Fitting a nanobody to a bacterial mRNA-degrading endonuclease

This site on the target, a bacterial mRNA-degrading endonuclease, mixes nonpolar side chains with charged ones and exposed backbone, mostly in helices and loops. The chemical problem is to cover the nonpolar surface while giving partners to the polar groups that lose their water.

Target sequence: MVAKPKYIPARGDIVKFDFDPTLGREQAGYRPALIVTSKGFNRATGLALVCPITSKVKGFNLEVILPDGLNTTGVILAFQVKTVDWVERQIKYVESLPLEVMDEVAAKLHALID

Starting binder, a 120-residue nanobody: QVQLVESGGGLVQAGGSLRLSCAASGSTLSFSSMGWYRQAPGKQREVVATSLSDGFKIYADSVKGRFTISRDNDKNTVDLQMNNLKPEDTADYYCRAIYNPNEYELESYWGQGTQVTVSS

Predicted complex (target, then binder):
């Protein structure tokens, strides 16, 4: 029993995966998320830290609004970072976040631990 | 062919201890991480603890201070010492190993699982 994923997520990648615990992949269940851990960590562990992305803008200080022009719309919920087994979740790469937006997310995450 | 073989599961009373062991048979691979996952009935499989080859360890919050992961890189084994067991620790426990053939690839291996039941 071996999984050999073609894609290894890197920091700043926006991916989609099924948050629903049901078996298999279903289009209605796929949600976007931002990868915040390094490619090296993700590759070594099969795990990644992710921030969910939602269309519900609440205006909280820890939200990062996605800029226009991306394939993904909404806000990054930096406060809701969580660990995901990205190998078993069969994640799908969508696009990479511009560096300046990733810097804003990193600043928000840093503020949570200061 | 890599095969992960778990052992050490069983029935134990709350407050008790168990030690799970996992060996990678038929392999000389140097795994980048080896660890333990668990799945309770009706729940998603979750990471319990994982150990990187350099000794760095990751624990789920629910088991910190009670469980200890240990790894022998030369024997390709990973053990999980589970102390102060609680009924909510009841699950199937799976060994997992990650091999990185190079900087661009990953191979993920799973064991068949061993059942842990904690009675109150």
């Amino acid at each position: 029993m071996v999984a050999k994923p073609k894609y290894i997520p890197a920091r700043g990648d926006i991916v989609k995966f099924d948050f629903d615990p049901t078996l298999g992949r279903e289009q209605a269940g796929y949600r976007p998320a931002l990868i915040v851990t390094s490619k090296g960590f993700n590759r070594a562990t099969g795990l990644a830290l992710v921030c969910p992305i939602t269309s519900k803008v609440k205006g909280f200080n820890l939200e990062v609004i996605l800029p226009d022009g991306l394939n993904t719309t909404g806000v990054i919920l930096a406060f809701q970072v969580k660990t995901v087994d990205w190998v078993e979740r069969q994640i799908k790469y969508v696009e990479s976040l511009p560096l300046e937006v990733m810097d804003e997310v990193a600043a928000k995450l840093h503020a949570l631990i200061d | 062919q890599v095969q992960l073989v778990e052992s050490g599961g069983g029935l134990v009373q709350a407050g008790g201890s168990l030690r799970l062991s996992c060996a990678a048979s038929g392999s000389t691979l140097s795994f980048s991480s080896m660890g333990w996952y668990r799945q309770a009935p009706g729940k998603q499989r979750e990471v319990v603890a994982t150990s990187l080859s350099d000794g760095f360890k990751i624990y789920a919050d629910s088991v910190k201070g009670r469980f200890t992961i240990s790894r022998d890189n030369d024997k390709n084994t990973v053990d999980l010492q589970m102390n102060n067991l609680k009924p909510e620790d009841t699950a199937d426990y799976y060994c997992r190993a990650i091999y990185n053939p190079n900087e661009y690839e990953l191979e993920s291996y799973w064991g068949q699982g061993t059942q842990v039941t904690v009675s109150s």

Numbering is sequential along each chain and follows no antibody scheme. At the start, the binder's CDR1 loop meets target Ala44, CDR2 lies against target Phe41 and Thr45, and CDR3 reaches the target's N-terminal segment and the regions around Arg43 and Trp86. Framework residues also take part.

All structures and binding outcomes here are computer predictions, not measurements. Each candidate makes one substitution in the best design so far and is compared with it.

1. Q: Is binding predicted to be tighter or looser after Tyr104→Asn in CDR3? A: Tighter. The tyrosine only grazes target Ile8 and Arg43, whereas asparagine makes a hydrogen bond to target Lys39. An amide oxygen is a good acceptor for lysine's ammonium group, so the gain plausibly comes from trading a little-used ring for a defined polar contact. Asn104 is carried forward.

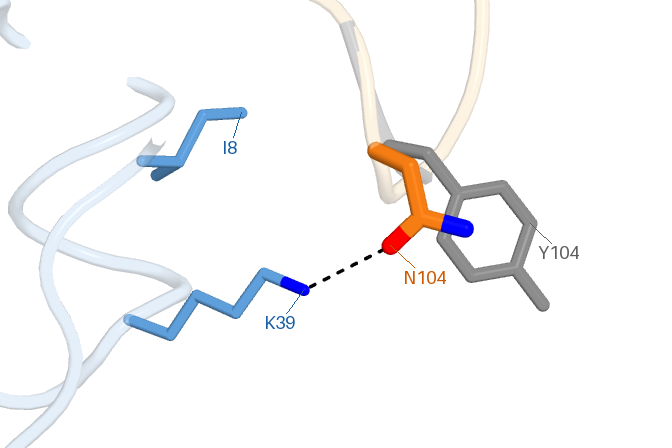
Tyr104→Asn, with the old side chain in gray, the new one in orange, and target Ile8 and Lys39 in blue. Dashes in these pictures mark polar contacts in a single prediction; the description keeps to bonds found in a majority of the models.

2. Q: If Tyr109→Leu in CDR3 is the only difference from the best design so far, does predicted binding stay the same? A: No, it falls sharply. Both side chains rest on target Val2, and binder Tyr37 even gains a hydrogen bond to target Asp85. The contacts do not explain the loss, and Tyr109 stays.

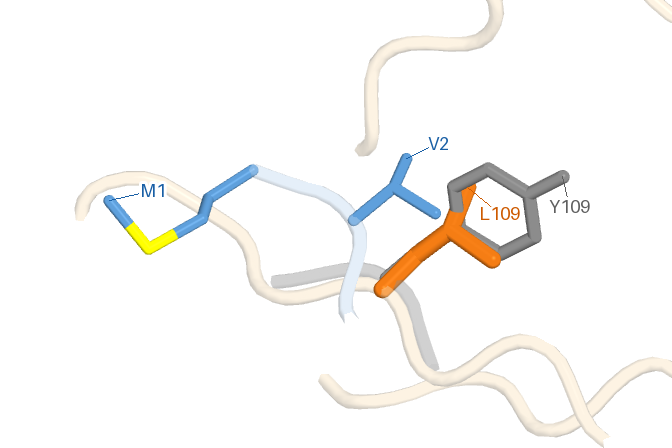
Tyr109→Leu beside target Met1 and Val2.

3. Q: Gain, loss or no change from Asn100→Val in CDR3? A: A predicted loss. Asparagine lies against target Arg43 and hydrogen-bonds to its backbone. Valine keeps the packing, but its hydrocarbon side chain cannot make that bond, and binder Asn104 also loses its bond to target Lys39. These missing polar links probably account for the decline.

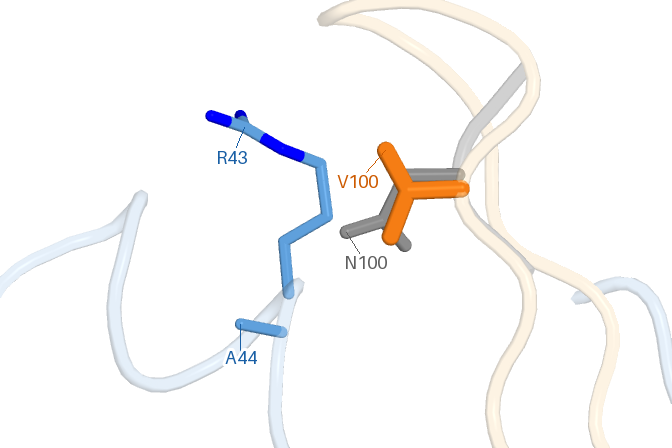
Asn100→Val with target Arg43 and Ala44.

4. Q: If Ser32→Tyr is made in CDR1, does binding suffer? A: Yes, it is predicted to suffer badly. Serine sits against target Ala44 and hydrogen-bonds to its backbone. With tyrosine, the binder cannot be placed reliably, so its new contacts are unknown. A likely difficulty is fitting a large ring where a small side chain approaches the backbone so closely.

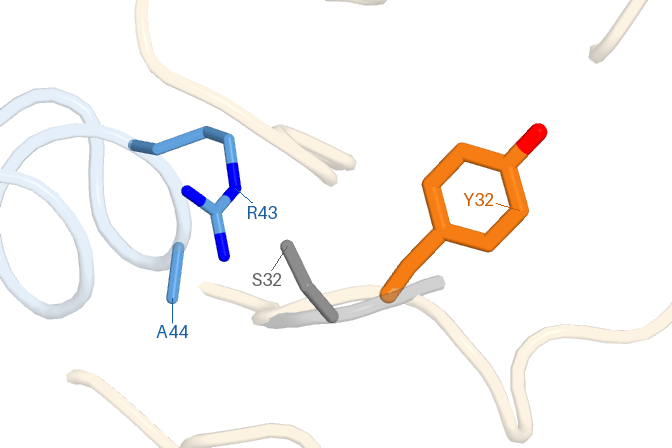
Ser32→Tyr laid onto the earlier design's pose, with target Arg43 and Ala44.

5. Q: Tighter or looser binding after Tyr109→Arg? A: Much looser, by prediction. Tyrosine covers target Val2, while the arginine variant has no trustworthy bound arrangement. A flexible, charged side chain may be a poor replacement for a ring beside nonpolar valine, but charge cannot be the whole story, since leucine also fares badly here.

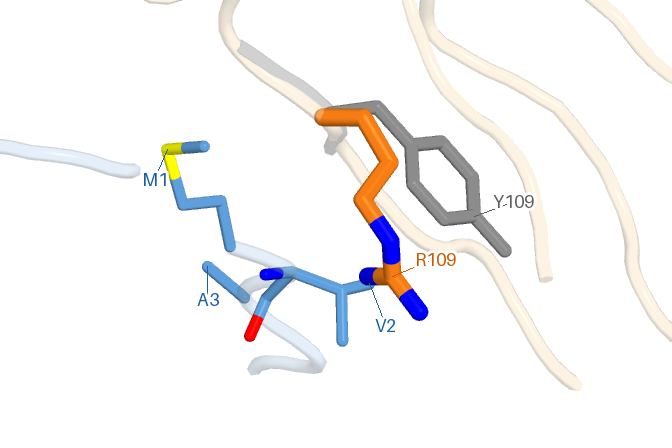
Tyr109→Arg superimposed on the earlier design's pose, near target Met1, Val2 and Ala3.

6. Q: With Tyr109→Asp as the only change, does modelled binding remain the same? A: No, it decreases greatly. Aspartate is short and charged, with little surface to replace the ring against target Val2, and the complex becomes too uncertain to interpret. Nonpolar, positive and negative replacements all do poorly, suggesting that something particular to tyrosine, perhaps its shape, matters.

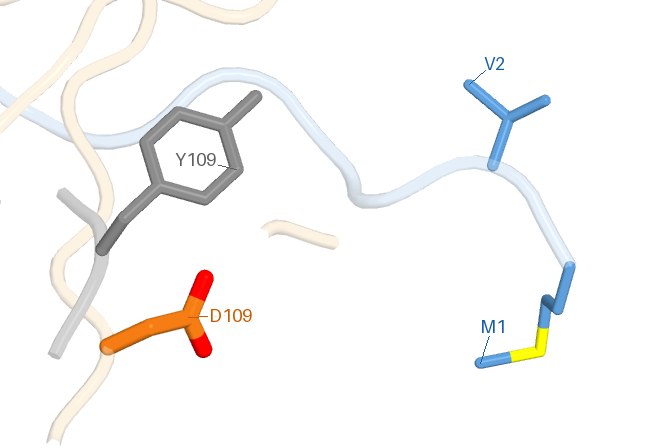
Tyr109→Asp with target Met1 and Val2.

7. Q: Does Leu106→Gly in CDR3 bring a gain, a loss or no change? A: A large predicted loss. Leucine nestles among target Pro5, Arg43, Trp86 and Val87, and without it no dependable placement emerges. Glycine presumably leaves this largely nonpolar patch uncovered, and may also make the loop more mobile.

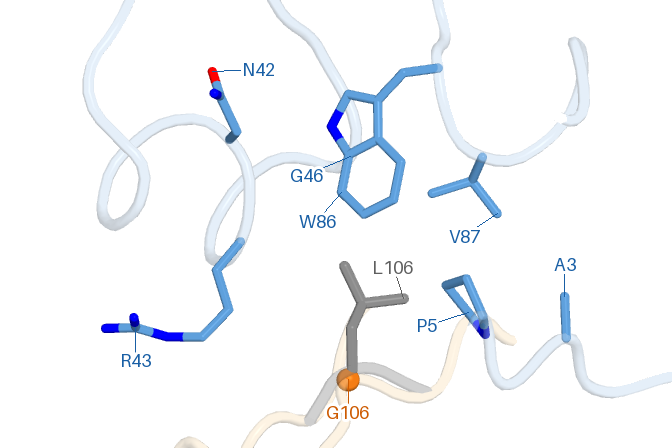
Leu106→Gly laid onto the earlier design's pose, with target residues including Pro5, Arg43, Trp86 and Val87.

8. Q: Is binding expected to suffer with Ser33→Leu in CDR1? A: Yes, severely. Serine's hydrogen bond to the backbone of target Ala44 gives way to leucine's contact with target Thr45, and binder Ile98 loses its packing against target Ala44. The added bulk seems to disturb a close fit that is worth more than the new contact.

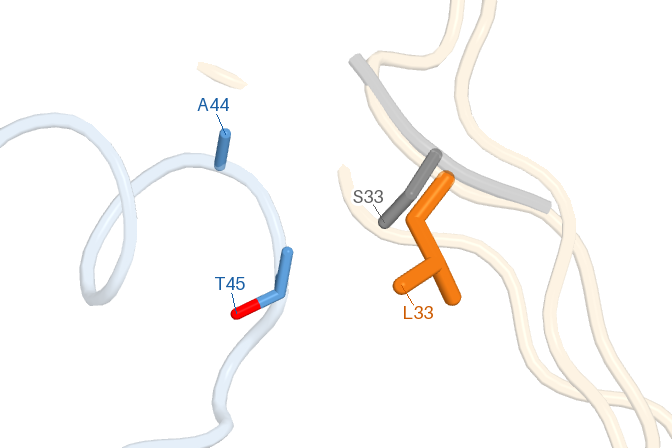
Ser33→Leu beside target Ala44 and Thr45.

9. Q: Is the modelled binding tighter or looser after Asn100→Gly? A: Far looser. Asparagine's packing and backbone hydrogen bond at target Arg43 dwindle to a faint touch, and the backbone of binder Glu103 loses its own bond to that arginine. Asn100 may therefore both hold the target and help position the neighboring stretch of loop.

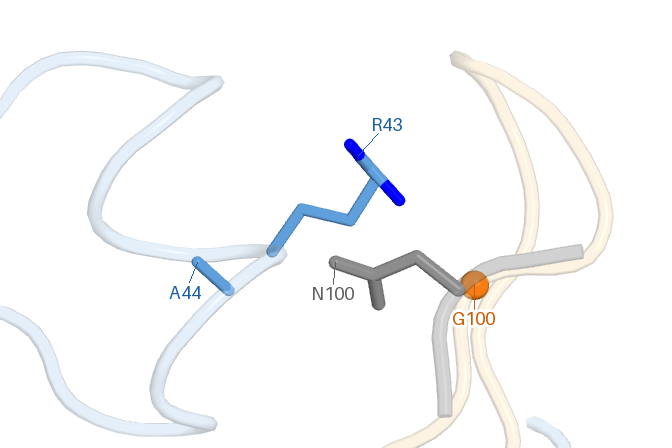
Asn100→Gly with target Arg43 and Ala44.

10. Q: If Asn104→Phe is the sole difference, is predicted binding unchanged? A: No, it decreases. The hydrogen bond to target Lys39 disappears, and the ring merely brushes target Ile8 and Arg43, as the original tyrosine does. This supports the inference that a polar partner for the lysine is more useful here than aromatic surface.

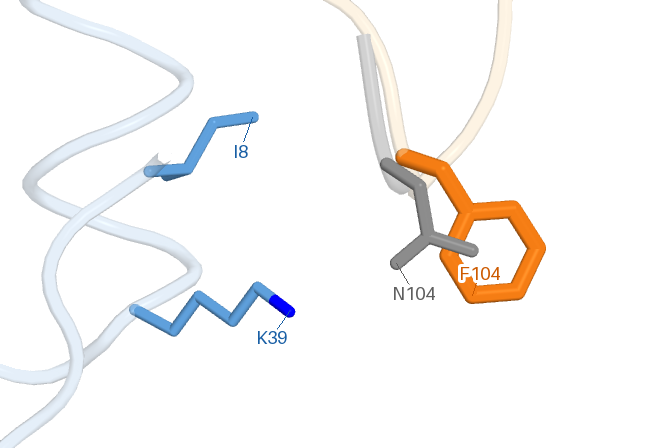
Asn104→Phe near target Ile8 and Lys39.

11. Q: Gain, loss or no change from Ser32→Leu? A: A heavy loss in computed binding. Leucine lacks the hydroxyl that serine can offer the backbone of target Ala44, and the variant's position on the target is unresolved. Together with the tyrosine result, this suggests a need for a small polar residue, although size and hydrogen bonding are not tested separately.

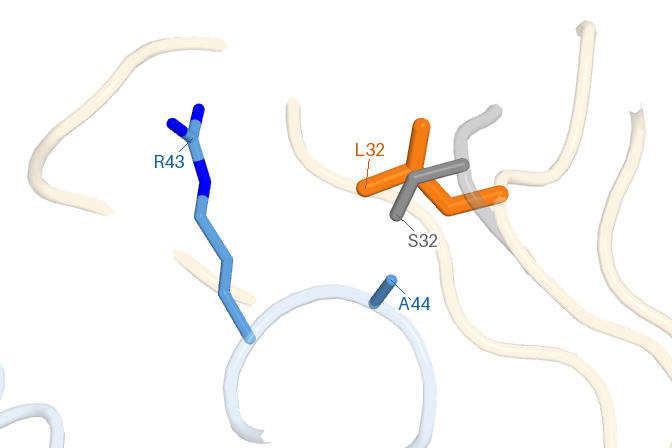
Ser32→Leu beside target Arg43 and Ala44.

12. Q: If Leu106→Val is made, does binding suffer? A: No, it is predicted to hold about steady. Valine retains target Pro5, Arg43 and Trp86 as neighbors and exchanges Val87 for Ile8. Elsewhere, binder Arg96 gains a salt bridge to target Glu88, while binder Ile98 loses its packing on target Ala44. The changes appear to balance, and the best design so far keeps leucine.

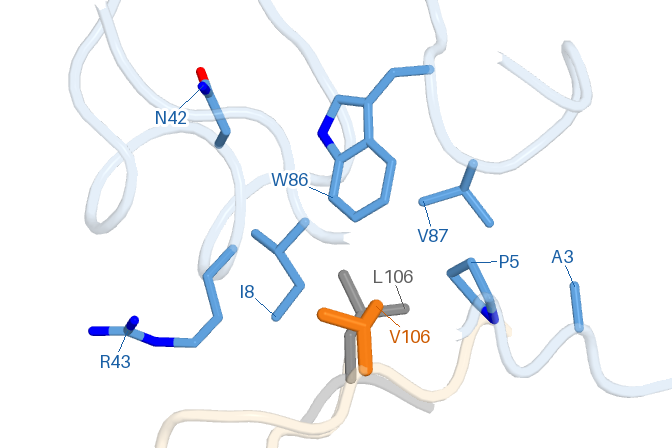
Leu106→Val among target residues including Pro5, Ile8, Arg43, Trp86 and Val87.

13. Q: Tighter or looser binding with Asn100→His? A: The prediction is much looser. Histidine still leans on target Arg43 but lacks asparagine's hydrogen bond to the backbone. Polarity alone seems insufficient, probably because the bond needs a particular reach and angle. The contacts do not show why histidine costs more than valine.

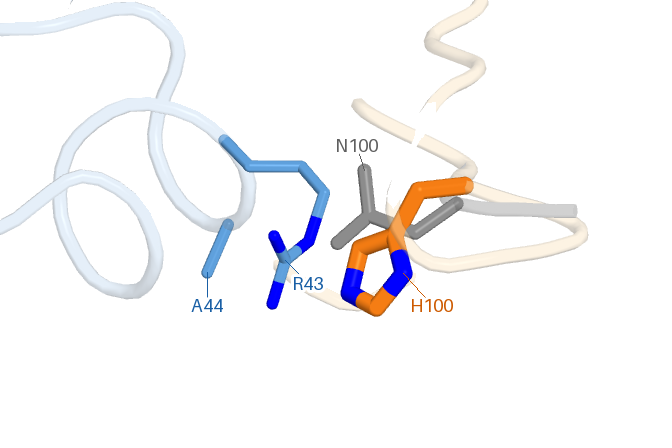
Asn100→His with target Arg43 and Ala44.

14. Q: Does predicted binding stay the same if Asn104→Gly is the only change? A: No, it drops steeply. Glycine removes the amide that can pair with target Lys39, and no reliable complex is found. Phenylalanine also forfeits that bond at a smaller cost, so extra loop flexibility may add to the damage.

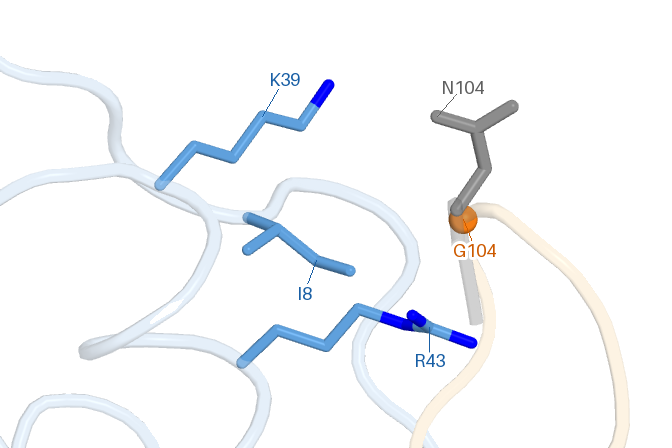
Asn104→Gly near target Ile8, Lys39 and Arg43.

15. Q: Gain, loss or no change from Asn104→Leu? A: A large loss in modelled binding. Leucine is close to asparagine in size and branching, but its side chain cannot hydrogen-bond to target Lys39. Shape alone appears inadequate. With the binder's placement uncertain, there are no contacts to explain why leucine does worse than phenylalanine.

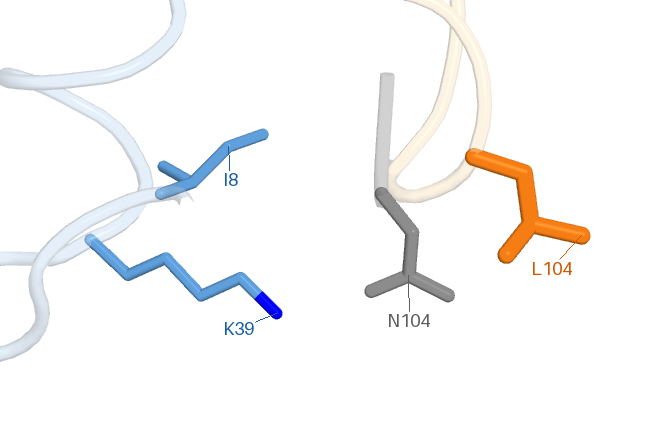
Asn104→Leu overlaid on the earlier design's pose, with target Ile8 and Lys39.

16. Q: If Leu106→Met is made, does binding suffer? A: No, it is actually predicted to improve. Methionine touches the same target residues as leucine: Pro5, Arg43, Trp86 and Val87. No new partner explains the gain, but a longer, unbranched side chain may adapt more closely to this surface. Met106 is carried forward alongside Asn104.

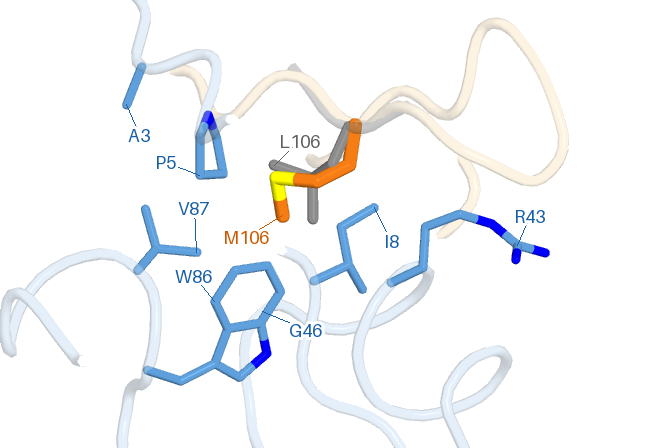
Leu106→Met among target residues including Pro5, Arg43, Trp86 and Val87.

17. Q: Is binding expected to be tighter or looser after Leu52→Phe in CDR2? A: Looser. Leucine rests on target Thr45, and phenylalanine keeps that contact while also reaching target Phe41. The contacts alone do not account for the decline, though the rigid ring may fit less comfortably. Leu52 stays.

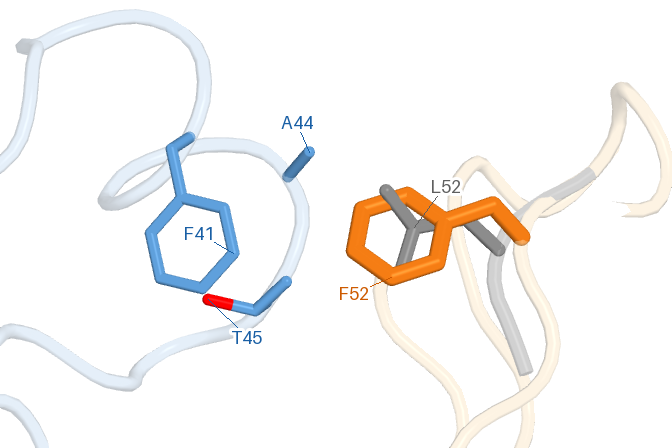
Leu52→Phe beside target Phe41, Ala44 and Thr45.

18. Q: If Asn104→Leu is made with Met106 now in place, does predicted binding remain the same? A: No, it decreases sharply. Asparagine's bond to target Lys39 is given up, and again the variant cannot be positioned with confidence. Methionine at 106 does not appear to relieve the preference for asparagine at 104.

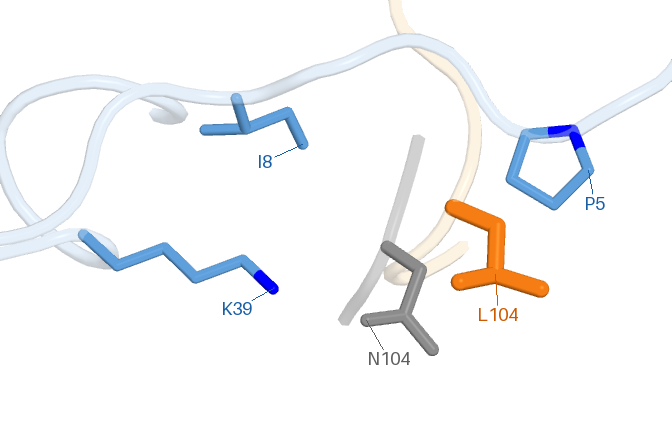
Asn104→Leu with target Pro5, Ile8 and Lys39.

The best design overall is candidate 16, which carries Tyr104→Asn and Leu106→Met. It is predicted to bind better than the starting design, and its interface is modelled with moderate confidence.

Final sequence: QVQLVESGGGLVQAGGSLRLSCAASGSTLSFSSMGWYRQAPGKQREVVATSLSDGFKIYADSVKGRFTISRDNDKNTVDLQMNNLKPEDTADYYCRAIYNPNENEMESYWGQGTQVTVSS

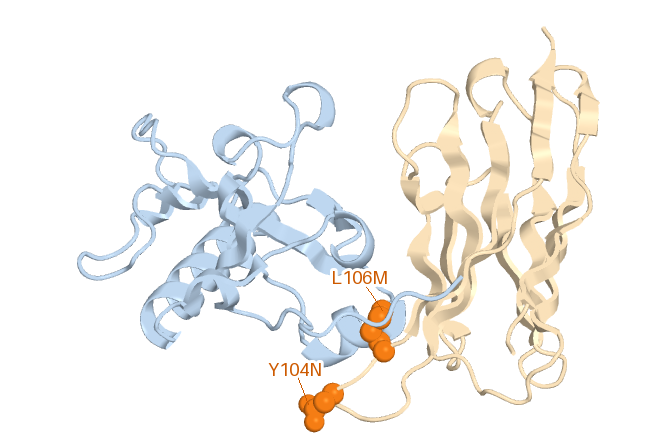
The whole final complex, with the target in pale blue, the binder in pale orange, and the side chains changed by Tyr104→Asn and Leu106→Met as orange spheres.

What does this target want from a binder? The predictions favor compact polar side chains along the target helix that carries Lys39, Arg43 and Ala44. Binder Ser32 and Ser33 bond to the backbone of target Ala44, binder Asn100 to target Arg43, and binder Asn104 to target Lys39. Every replacement tried for these four residues weakens predicted binding.

At binder position 106, they favor a nonpolar side chain against target Pro5, Arg43, Trp86 and Val87, with methionine ahead of leucine and valine about level with leucine. Tyrosine is preferred at binder 109, over target Val2, and leucine is preferred to phenylalanine at binder 52, beside target Thr45.

The final model also has salt bridges from binder Arg96 to target Asp85 and from binder Glu107 to target Lys4, plus framework contacts through binder Tyr37, Gln44, Val47 and Trp110. No candidate tests how much these contribute.

The predictions argue against bulk at binder 32 and 33, against giving up the amides at 100 and 104, against glycine at 106, and against leucine or a charge at 109. They favor preserving close fits and well-placed hydrogen bonds, since an extra contact does not by itself bring better predicted binding.